# Designing a minibinder against pseudoazurin

How does a small protein hold on to a surface made largely of loops, where flexible, oily methionines lie among polar side chains and exposed backbone? It has to cover the nonpolar parts while giving any polar group it buries a partner. The target here is pseudoazurin from Gammaproteobacteria, and the binder has 63 residues.

Target sequence: MKKLAYTLLFTFFTLSTLAEEHVVKMLNAGKEGMMVFEPAVLSIKKGDTVKFVATDVSHNSSSVEGMIPEGADPWVGALSQDIEVTLTKEGVYVYQCTPHNMMAMVGVIKVESSSNLTQVKQRAESYKKTFLMNQERLDNYLSTI

Starting binder: QEPSPEQKELIAEFMEEAYLKKGDEEEIKEKAIKAFEIIEEYPDYFPPFFVEDFKEKYEKYVQ

Backbone model:
């Protein structure tokens, strides 16, 4: 009697992931109120690009010093201009609209992991003291990741 | 030196009322004047980017 060899076919799906572009609008008004990025919280993969779109004028996107992963490249966008950033370092990135940071016009990007979240939350305690309004906004965003 | 909690709230209320485009025109103008006075009184507290943007957006309310 011939042995029936069950060939266990492990189909290795080679996941060919193309780098994605994610759009974030810079708005005078949105779901969270005045002076917002939409979406305000974004989870992406390493090597993805985030495009900040000047949907409304007088906004920019700039990373917040001390609130990005160690070794990540900071960015500073020009006012009323689109900017694209490619994020290759894992971790949590907090960014702001520079002229509107006192209104808590901020956003959060998670690149794959949140390994630096504790350091980001610690820095956020002093950073949010500069807010005139929406003082809970950043904490709410950070709680979702 | 920084503004009082009351002064900070006045600036926030003005910006929200200007954003909503609601309220009495005379009351909004009065708040705008006070907001500009507070910003000028505390030049080391308000970053230059904030001051420049505030003037560009809201100076029309004090005219």
């Amino acid at each position: 009697m011939k042995k029936l060899a069950y060939t266990l076919l492990f189909t290795f799906f080679t996941l060919s992931t193309l780098a994605e572009e994610h759009v974030v609008k810079m708005l005078n008004a949105g779901k969270e109120g005045m002076m917002v990025f939409e979406p305000a919280v974004l989870s992406i993969k390493k090597g993805d690009t985030v495009k900040f779109v000047a949907t409304d004028v007088s906004h920019n996107s700039s990373s917040v010093e001390g609130m990005i992963p160690e070794g990540a490249d900071p960015w500073v966008g020009a006012l009323s201009q689109d900017i694209e950033v490619t994020l290759t370092k894992e971790g949590v990135y907090v960014y702001q609209c520079t002229p509107h940071n006192m209104m808590a016009m901020v956003g959060v990007i998670k690149v794959e992991s949140s390994s630096n979240l504790t350091q980001v939350k610690q820095r956020a305690e002093s950073y949010k003291k500069t807010f005139l309004m929406n003082q809970e906004r950043l904490d709410n965003y950070l709680s979702t990741i | 030196q920084e503004p009082s909690p009351e002064q900070k709230e006045l600036i926030a209320e003005f910006m929200e009322e200007a954003y909503l485009k609601k309220g009495d025109e005379e009351e909004i103008k009065e708040k705008a004047i006070k907001a500009f006075e507070i910003i000028e009184e505390y030049p080391d507290y308000f970053p230059p980017f904030f001051v420049e943007d505030f003037k560009e957006k809201y100076e029309k309310y004090v005219q």

All structures and outcomes below are model predictions, and none has been checked by experiment. Each design is built on the best design so far and compared with it.

## E9K+K57Q

Q: The binder's Glu9, in helix 1, has no lasting target contact, and its Lys57, in helix 3, grazes the target's Ser58 and His100. How does E9K+K57Q alter the interaction?

A: The predicted interaction is greatly enhanced, and both substitutions are carried forward. Neither new residue holds a steady contact, but the binder shifts. Its Met15 trades the target's Met103 for Met34, Tyr19 trades Ala29 for Met35, Leu20 reaches Ala29, and Phe46 leaves Met102. The contacts do not reveal why it moves, or which substitution matters.

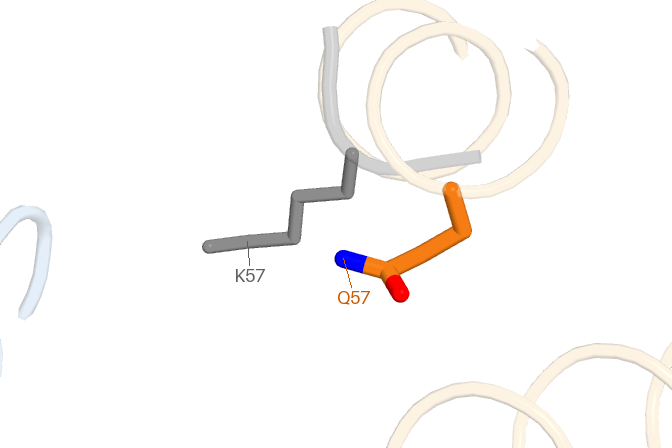
K57Q, with the old binder laid onto the new pose: old side chains are gray, new ones orange and target residues blue, though none is near enough to draw here. The close-ups each come from a single predicted structure, whose polar contacts are dashed; the description keeps to bonds found in a majority of the models.

## L20I

Q: The binder's Leu20, in helix 1, rests against the target's Ala29, Gly33 and Met34. Should I expect L20I to leave binding intact, or change it?

A: Expect a large change for the worse. Ile20 keeps no steady contact. Isoleucine is just as large, but branches closer to the backbone, so shape probably matters here.

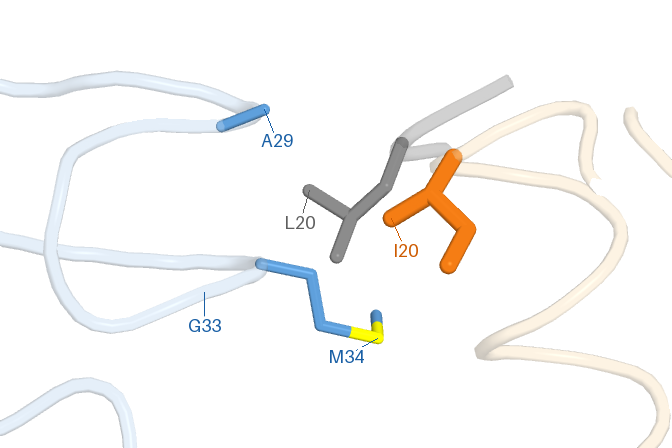
L20I beside the target's Ala29, Gly33 and Met34.

## L20W

Q: Will the target be bound less tightly after L20W puts an aromatic side chain where leucine meets the target's Ala29, Gly33 and Met34?

A: Yes, much less tightly, the model predicts. Trp20 touches only Gly33. The binder's Ala12 loses Met133, and its Tyr19 leaves Asn28 and Met35 for Ala29. The broad ring seems to fit poorly and unsettle helix 1.

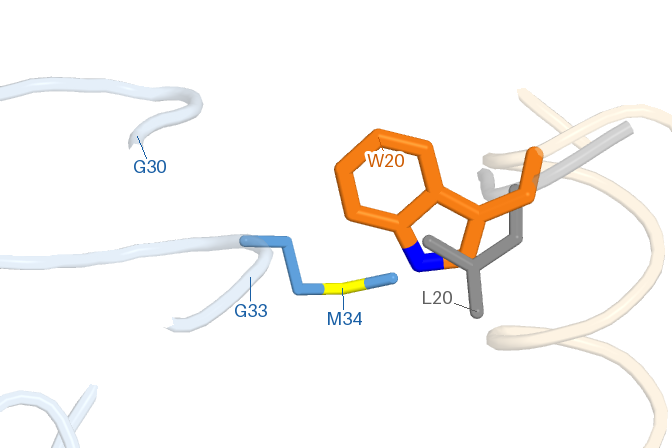
L20W near the target's Gly30, Gly33 and Met34, with the old binder laid onto the new pose.

## L20N+D53F

Q: The binder's Leu20 covers the target's loop around Met34, while Asp53, in helix 3, hydrogen-bonds to His100 and touches Met103. How does L20N+D53F alter the interaction?

A: The computed interaction is greatly diminished. Polar Asn20 finds no steady partner. Phe53 reaches the target's Met34, Met35 and Met103 but cannot make the hydrogen bond, and the binder's Ala12, Met15 and Tyr19 all lose contacts. Either substitution could be responsible.

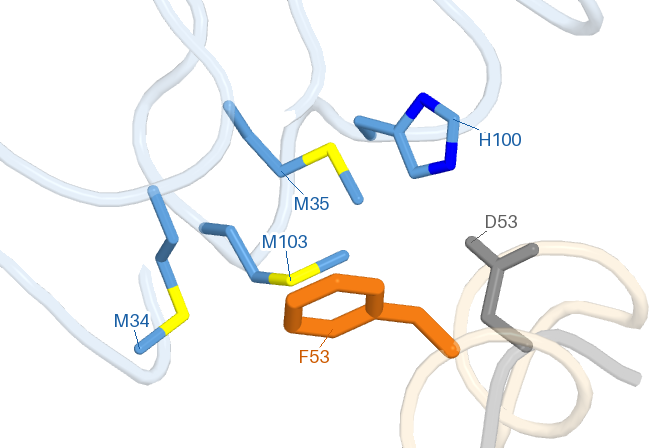
D53F among the target's Met34, Met35, His100 and Met103.

## F50L

Q: The binder's Phe50, in helix 3, lies against the target's Met103, Leu132 and Met133. Should I expect F50L to preserve binding, or change it?

A: Expect a change for the worse. Leu50 touches Met102 and Met103 but misses Leu132 and Met133. The binder's Met15 also loses Met133, and Asp53 loses Met103. A phenyl ring probably fills this nonpolar patch better.

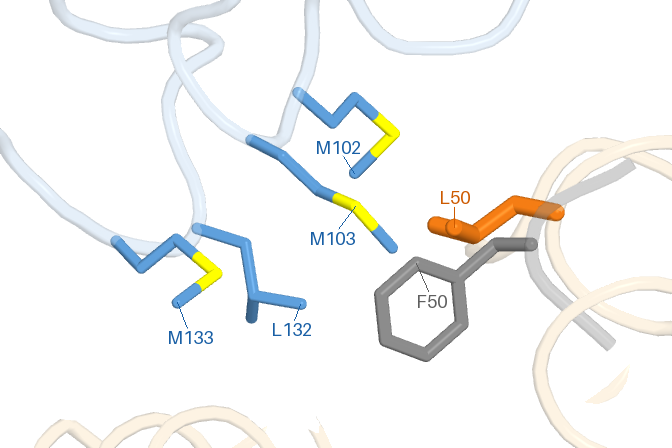
F50L with the target's Met102, Met103, Leu132 and Met133.

## F46I+P47N

Q: In the binder's loop before helix 3, Phe46 only brushes the target's Leu132, and Pro47 sits against Met102. Will the target be bound less tightly after F46I+P47N?

A: No, it is predicted to be bound more tightly, and this becomes the best design so far. Both new residues touch Met102, and Asn47 hydrogen-bonds to Asn101 and the backbone of Thr98, as proline's side chain cannot.

The binder also shifts. Its Ile11 gains Leu132, Glu16 gains Met34, and Met15 moves from Met34 and Met133 to Met103, while Tyr19 loses Met34. The hydrogen bonds plausibly help, but neither substitution is tried alone.

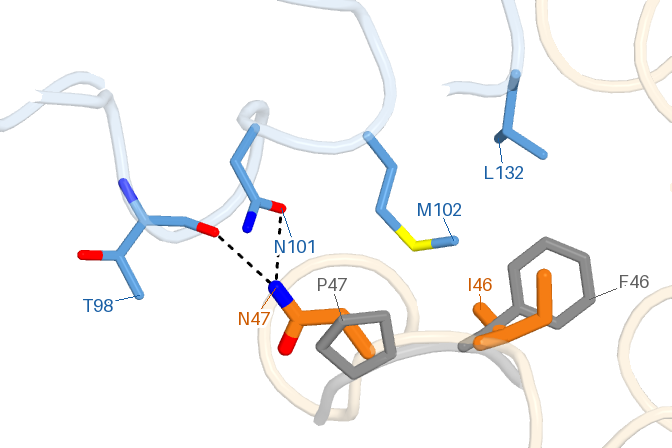
F46I+P47N by the target's Thr98, Asn101, Met102 and Leu132, with the old binder laid onto the new pose.

## K9R+D53A

Q: The binder's Lys9 now skims the target's Leu132, and Asp53 nestles against His100 and hydrogen-bonds to it. How does K9R+D53A alter the interaction?

A: The predicted interaction is diminished. Arg9 has no steady contact, and Ala53 only grazes Pro99 and His100. The binder's Tyr19 loses Asn28 and Ser58, and Asn47 loses its bond to Thr98. Removing the hydrogen-bonding carboxylate is the likelier cause, though the pairing leaves this open.

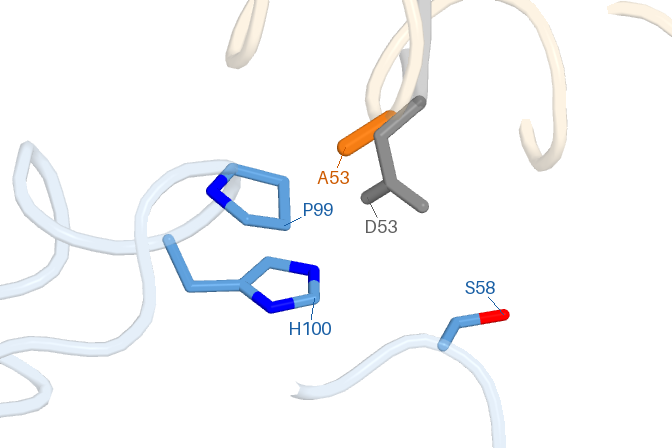
D53A near the target's Ser58, Pro99 and His100.

## E16I

Q: The binder's Glu16, in helix 1, leans on the target's Met34. Should I expect E16I to leave binding intact, or change it?

A: Expect it to become much worse. The model no longer places the binder reliably, so there are no new contacts to interpret. A nonpolar neighbor evidently does not guarantee that a nonpolar replacement will suit.

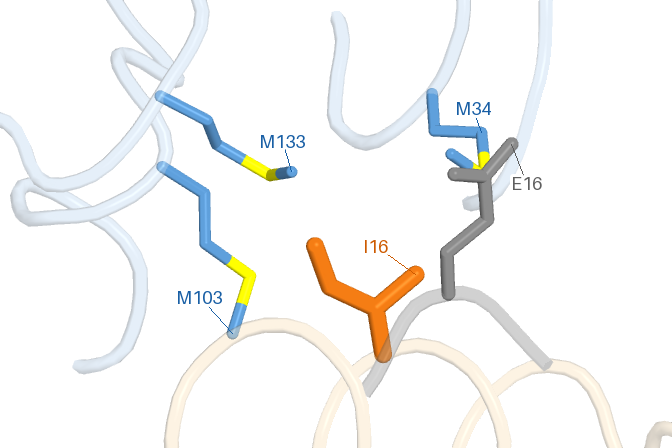
E16I with the target's Met34, Met103 and Met133.

## E16Y

Q: Will the target be bound less tightly after E16Y replaces the same glutamate, beside the target's Met34, with tyrosine?

A: Yes, less tightly in the prediction. Yet Tyr16 touches the target's Met34, Met35, Met103 and Met133 and hydrogen-bonds to Asn134. These richer contacts do not explain the loss. Glutamate's charge may contribute something that a contact map misses.

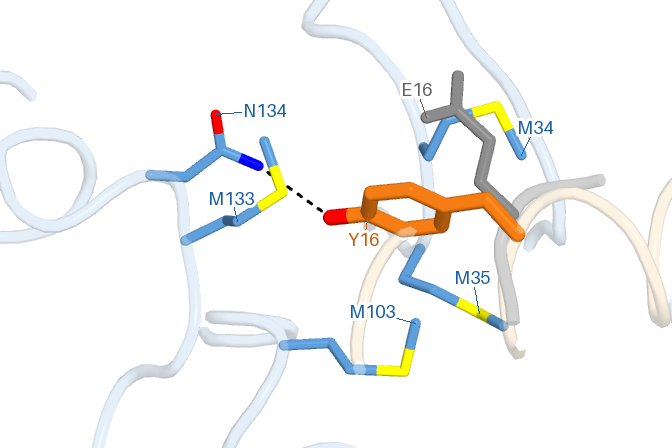
E16Y among the target's Met34, Met35, Met103, Met133 and Asn134.

## E16Q+D53F

Q: The binder's Glu16 touches the target's Met34, and Asp53 hydrogen-bonds to His100. How does E16Q+D53F alter the interaction?

A: The modelled interaction is greatly diminished, with no dependable binding arrangement. Glutamine keeps glutamate's shape, but the pair removes both negative charges and the side chain that bonds to His100. Their separate costs are unknown.

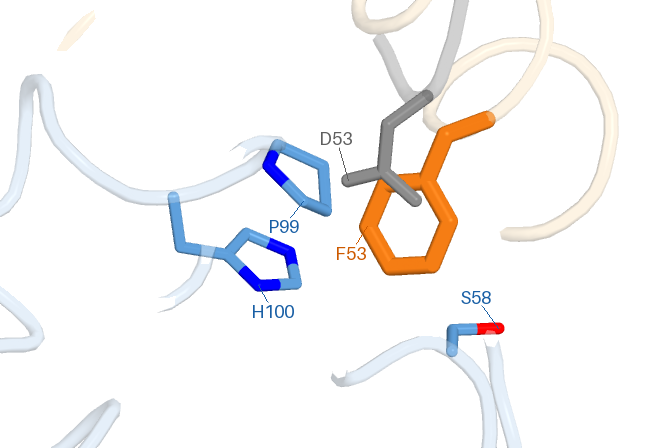
D53F beside the target's Ser58, Pro99 and His100.

## I11S+E16L

Q: In helix 1, the binder's Ile11 meets the target's Leu132, and Glu16 meets Met34. Should I expect I11S+E16L to maintain binding, or change it?

A: Expect a large change for the worse. The binder's position becomes uncertain. Serine offers Leu132 little nonpolar surface, and leucine lacks glutamate's charge, so either might contribute.

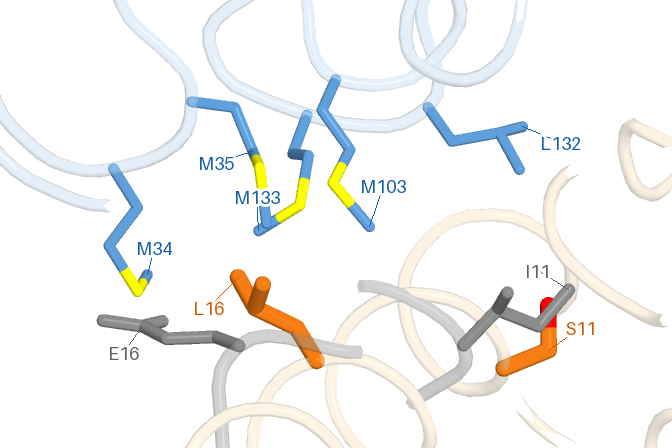
I11S+E16L with the target's Met34, Met35, Met103, Leu132 and Met133.

## A12V

Q: The binder's Ala12, in helix 1, touches the target's Met133. Will the target be bound less tightly after A12V?

A: No, tighter binding is predicted, and Val12 joins the best design so far. It keeps Met133 and adds Leu132, although the binder's Tyr45 loses a hydrogen bond to the backbone of Thr130. The extra methyl groups probably fill spare room between nonpolar side chains.

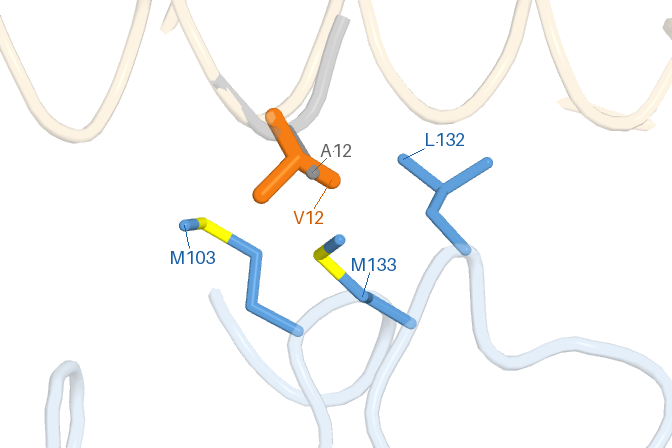
A12V next to the target's Met103, Leu132 and Met133.

## E16S+L20V

Q: The binder's Glu16 and Leu20 both lie against the target's Met34. How does E16S+L20V alter the interaction?

A: The predicted interaction is greatly diminished. Ser16 and Val20 both still touch Met34, so lost partners do not account for it. Shorter side chains may cover the methionine less fully, and the missing charge may matter too.

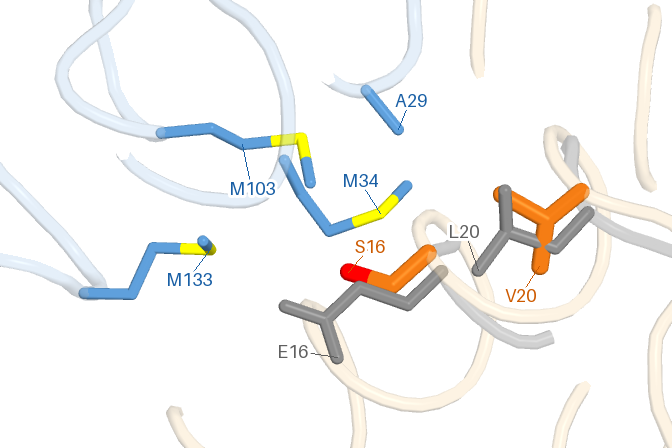
E16S+L20V near the target's Ala29, Met34, Met103 and Met133.

## Y19M

Q: The binder's Tyr19, in helix 1, contacts the target's Asn28, Met35 and Ser58 and hydrogen-bonds to His100. Should I expect Y19M to leave binding intact, or change it?

A: Expect much weaker binding. Met19 retains only Met35. Tyrosine probably suits this mixed surface because its ring covers the nonpolar part while its hydroxyl can pair with histidine.

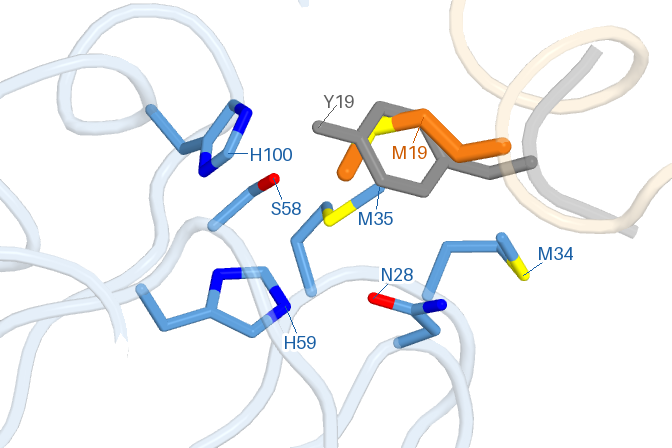
Y19M with the target's Asn28, Met34, Met35, Ser58, His59 and His100.

## Y19T+F50I

Q: The binder's Tyr19 reaches from the target's Met35 to His100, and Phe50 now covers Met102, Met103 and Leu132. Will the target be bound less tightly after Y19T+F50I?

A: Yes, predicted binding is far weaker, and no trustworthy placement emerges. Short, branched side chains probably cannot span what the rings do, although the blame cannot be divided.

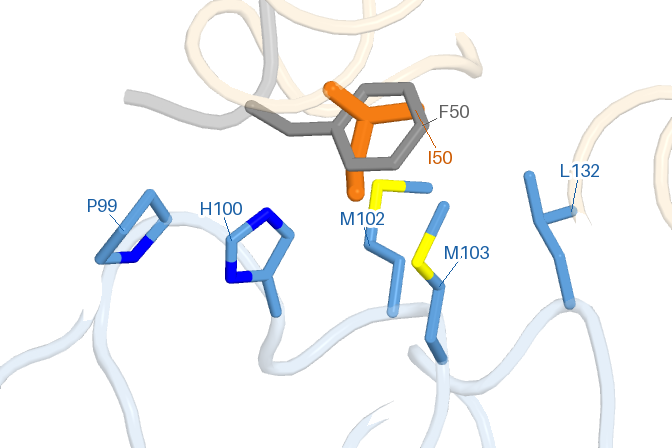
F50I by the target's Pro99, His100, Met102, Met103 and Leu132.

## E16M+N47P

Q: The binder's Glu16 touches the target's Met34, while Asn47 touches Met102 and hydrogen-bonds to Thr98 and Asn101. How does E16M+N47P alter the interaction?

A: The computed interaction is greatly diminished, and the model cannot settle on a complex. Restoring proline removes asparagine's hydrogen-bonding amide, but other replacements of Glu16 fare badly alone, so this does not isolate the value of Asn47.

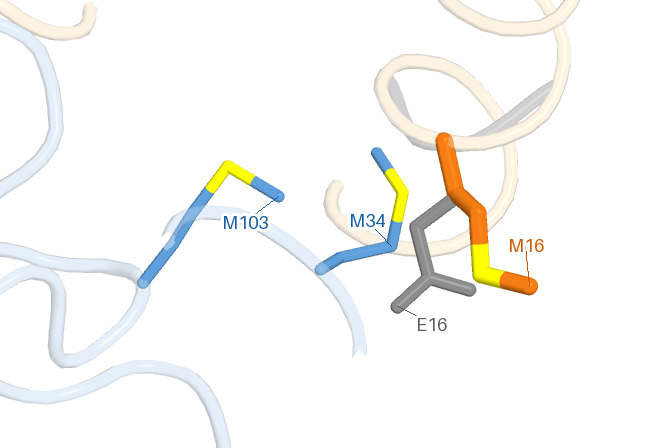
E16M near the target's Met34 and Met103, with the variant laid onto the earlier design's pose.

## F50Y

Q: The binder's Phe50 sits against the target's Met102, Met103 and Leu132. Should I expect F50Y, which adds a hydroxyl, to preserve binding, or change it?

A: Expect a large change for the worse, with no reliable placement of the binder. The patch seems to need a close nonpolar fit, and the hydroxyl may crowd it or be buried without a partner.

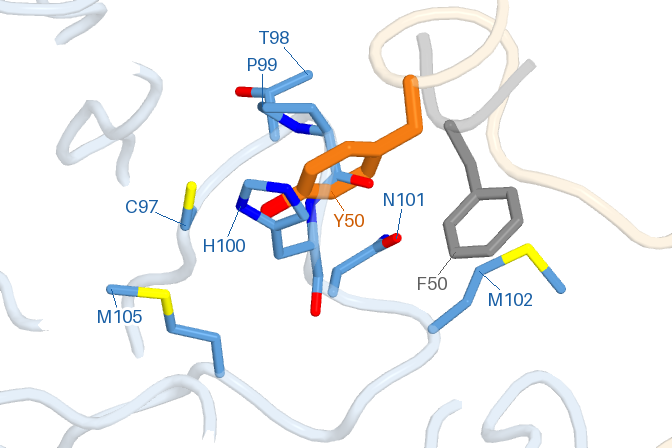
F50Y by the target's Cys97, Thr98, Pro99, His100, Asn101, Met102 and Met105, with the variant laid onto the earlier design's pose.

## What this target wants from a binder

The best design overall carries E9K+A12V+F46I+P47N+K57Q. It is predicted to bind far better than the starting binder, and its interface is modelled with confidence.

Final binder: QEPSPEQKKLIVEFMEEAYLKKGDEEEIKEKAIKAFEIIEEYPDYINPFFVEDFKEQYEKYVQ

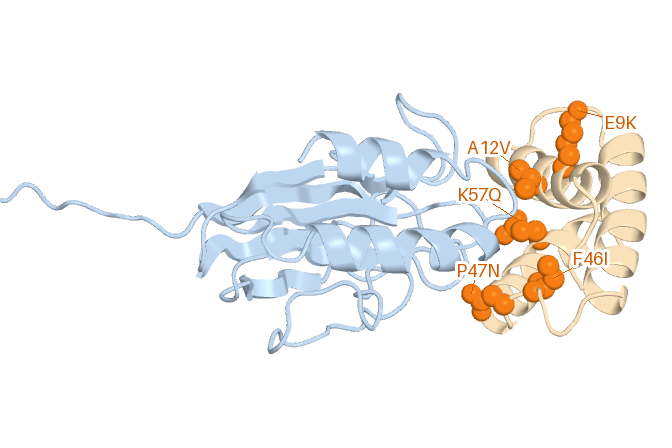
The whole final complex, with the target pale blue, the binder pale orange and the side chains that differ from the start as orange spheres.

The predictions favor well-fitted nonpolar side chains over the target's methionines and Leu132. In the binder, that means valine at 12 against Leu132 and Met133, leucine at 20 against Met34, and phenylalanine at 50 against Met102, Met103 and Leu132. The binder's Met15, Tyr45, Ile46 and Phe49 extend this cover.

They also favor hydrogen-bonding partners for the target's polar groups: the binder's Tyr19 and Asp53 for His100, and Asn47 for Asn101 and the Thr98 backbone. The evidence for Ile46, Asn47 and Asp53 comes only from paired substitutions, as does that for Lys9 and Gln57. Glutamate is preferred at binder position 16, for reasons the contacts leave unclear.

The predictions argue against replacing Glu16, reshaping Leu20, removing the ring at 19 or 50, or adding a hydroxyl at 50. On this surface, touching more target residues is not enough to improve predicted binding.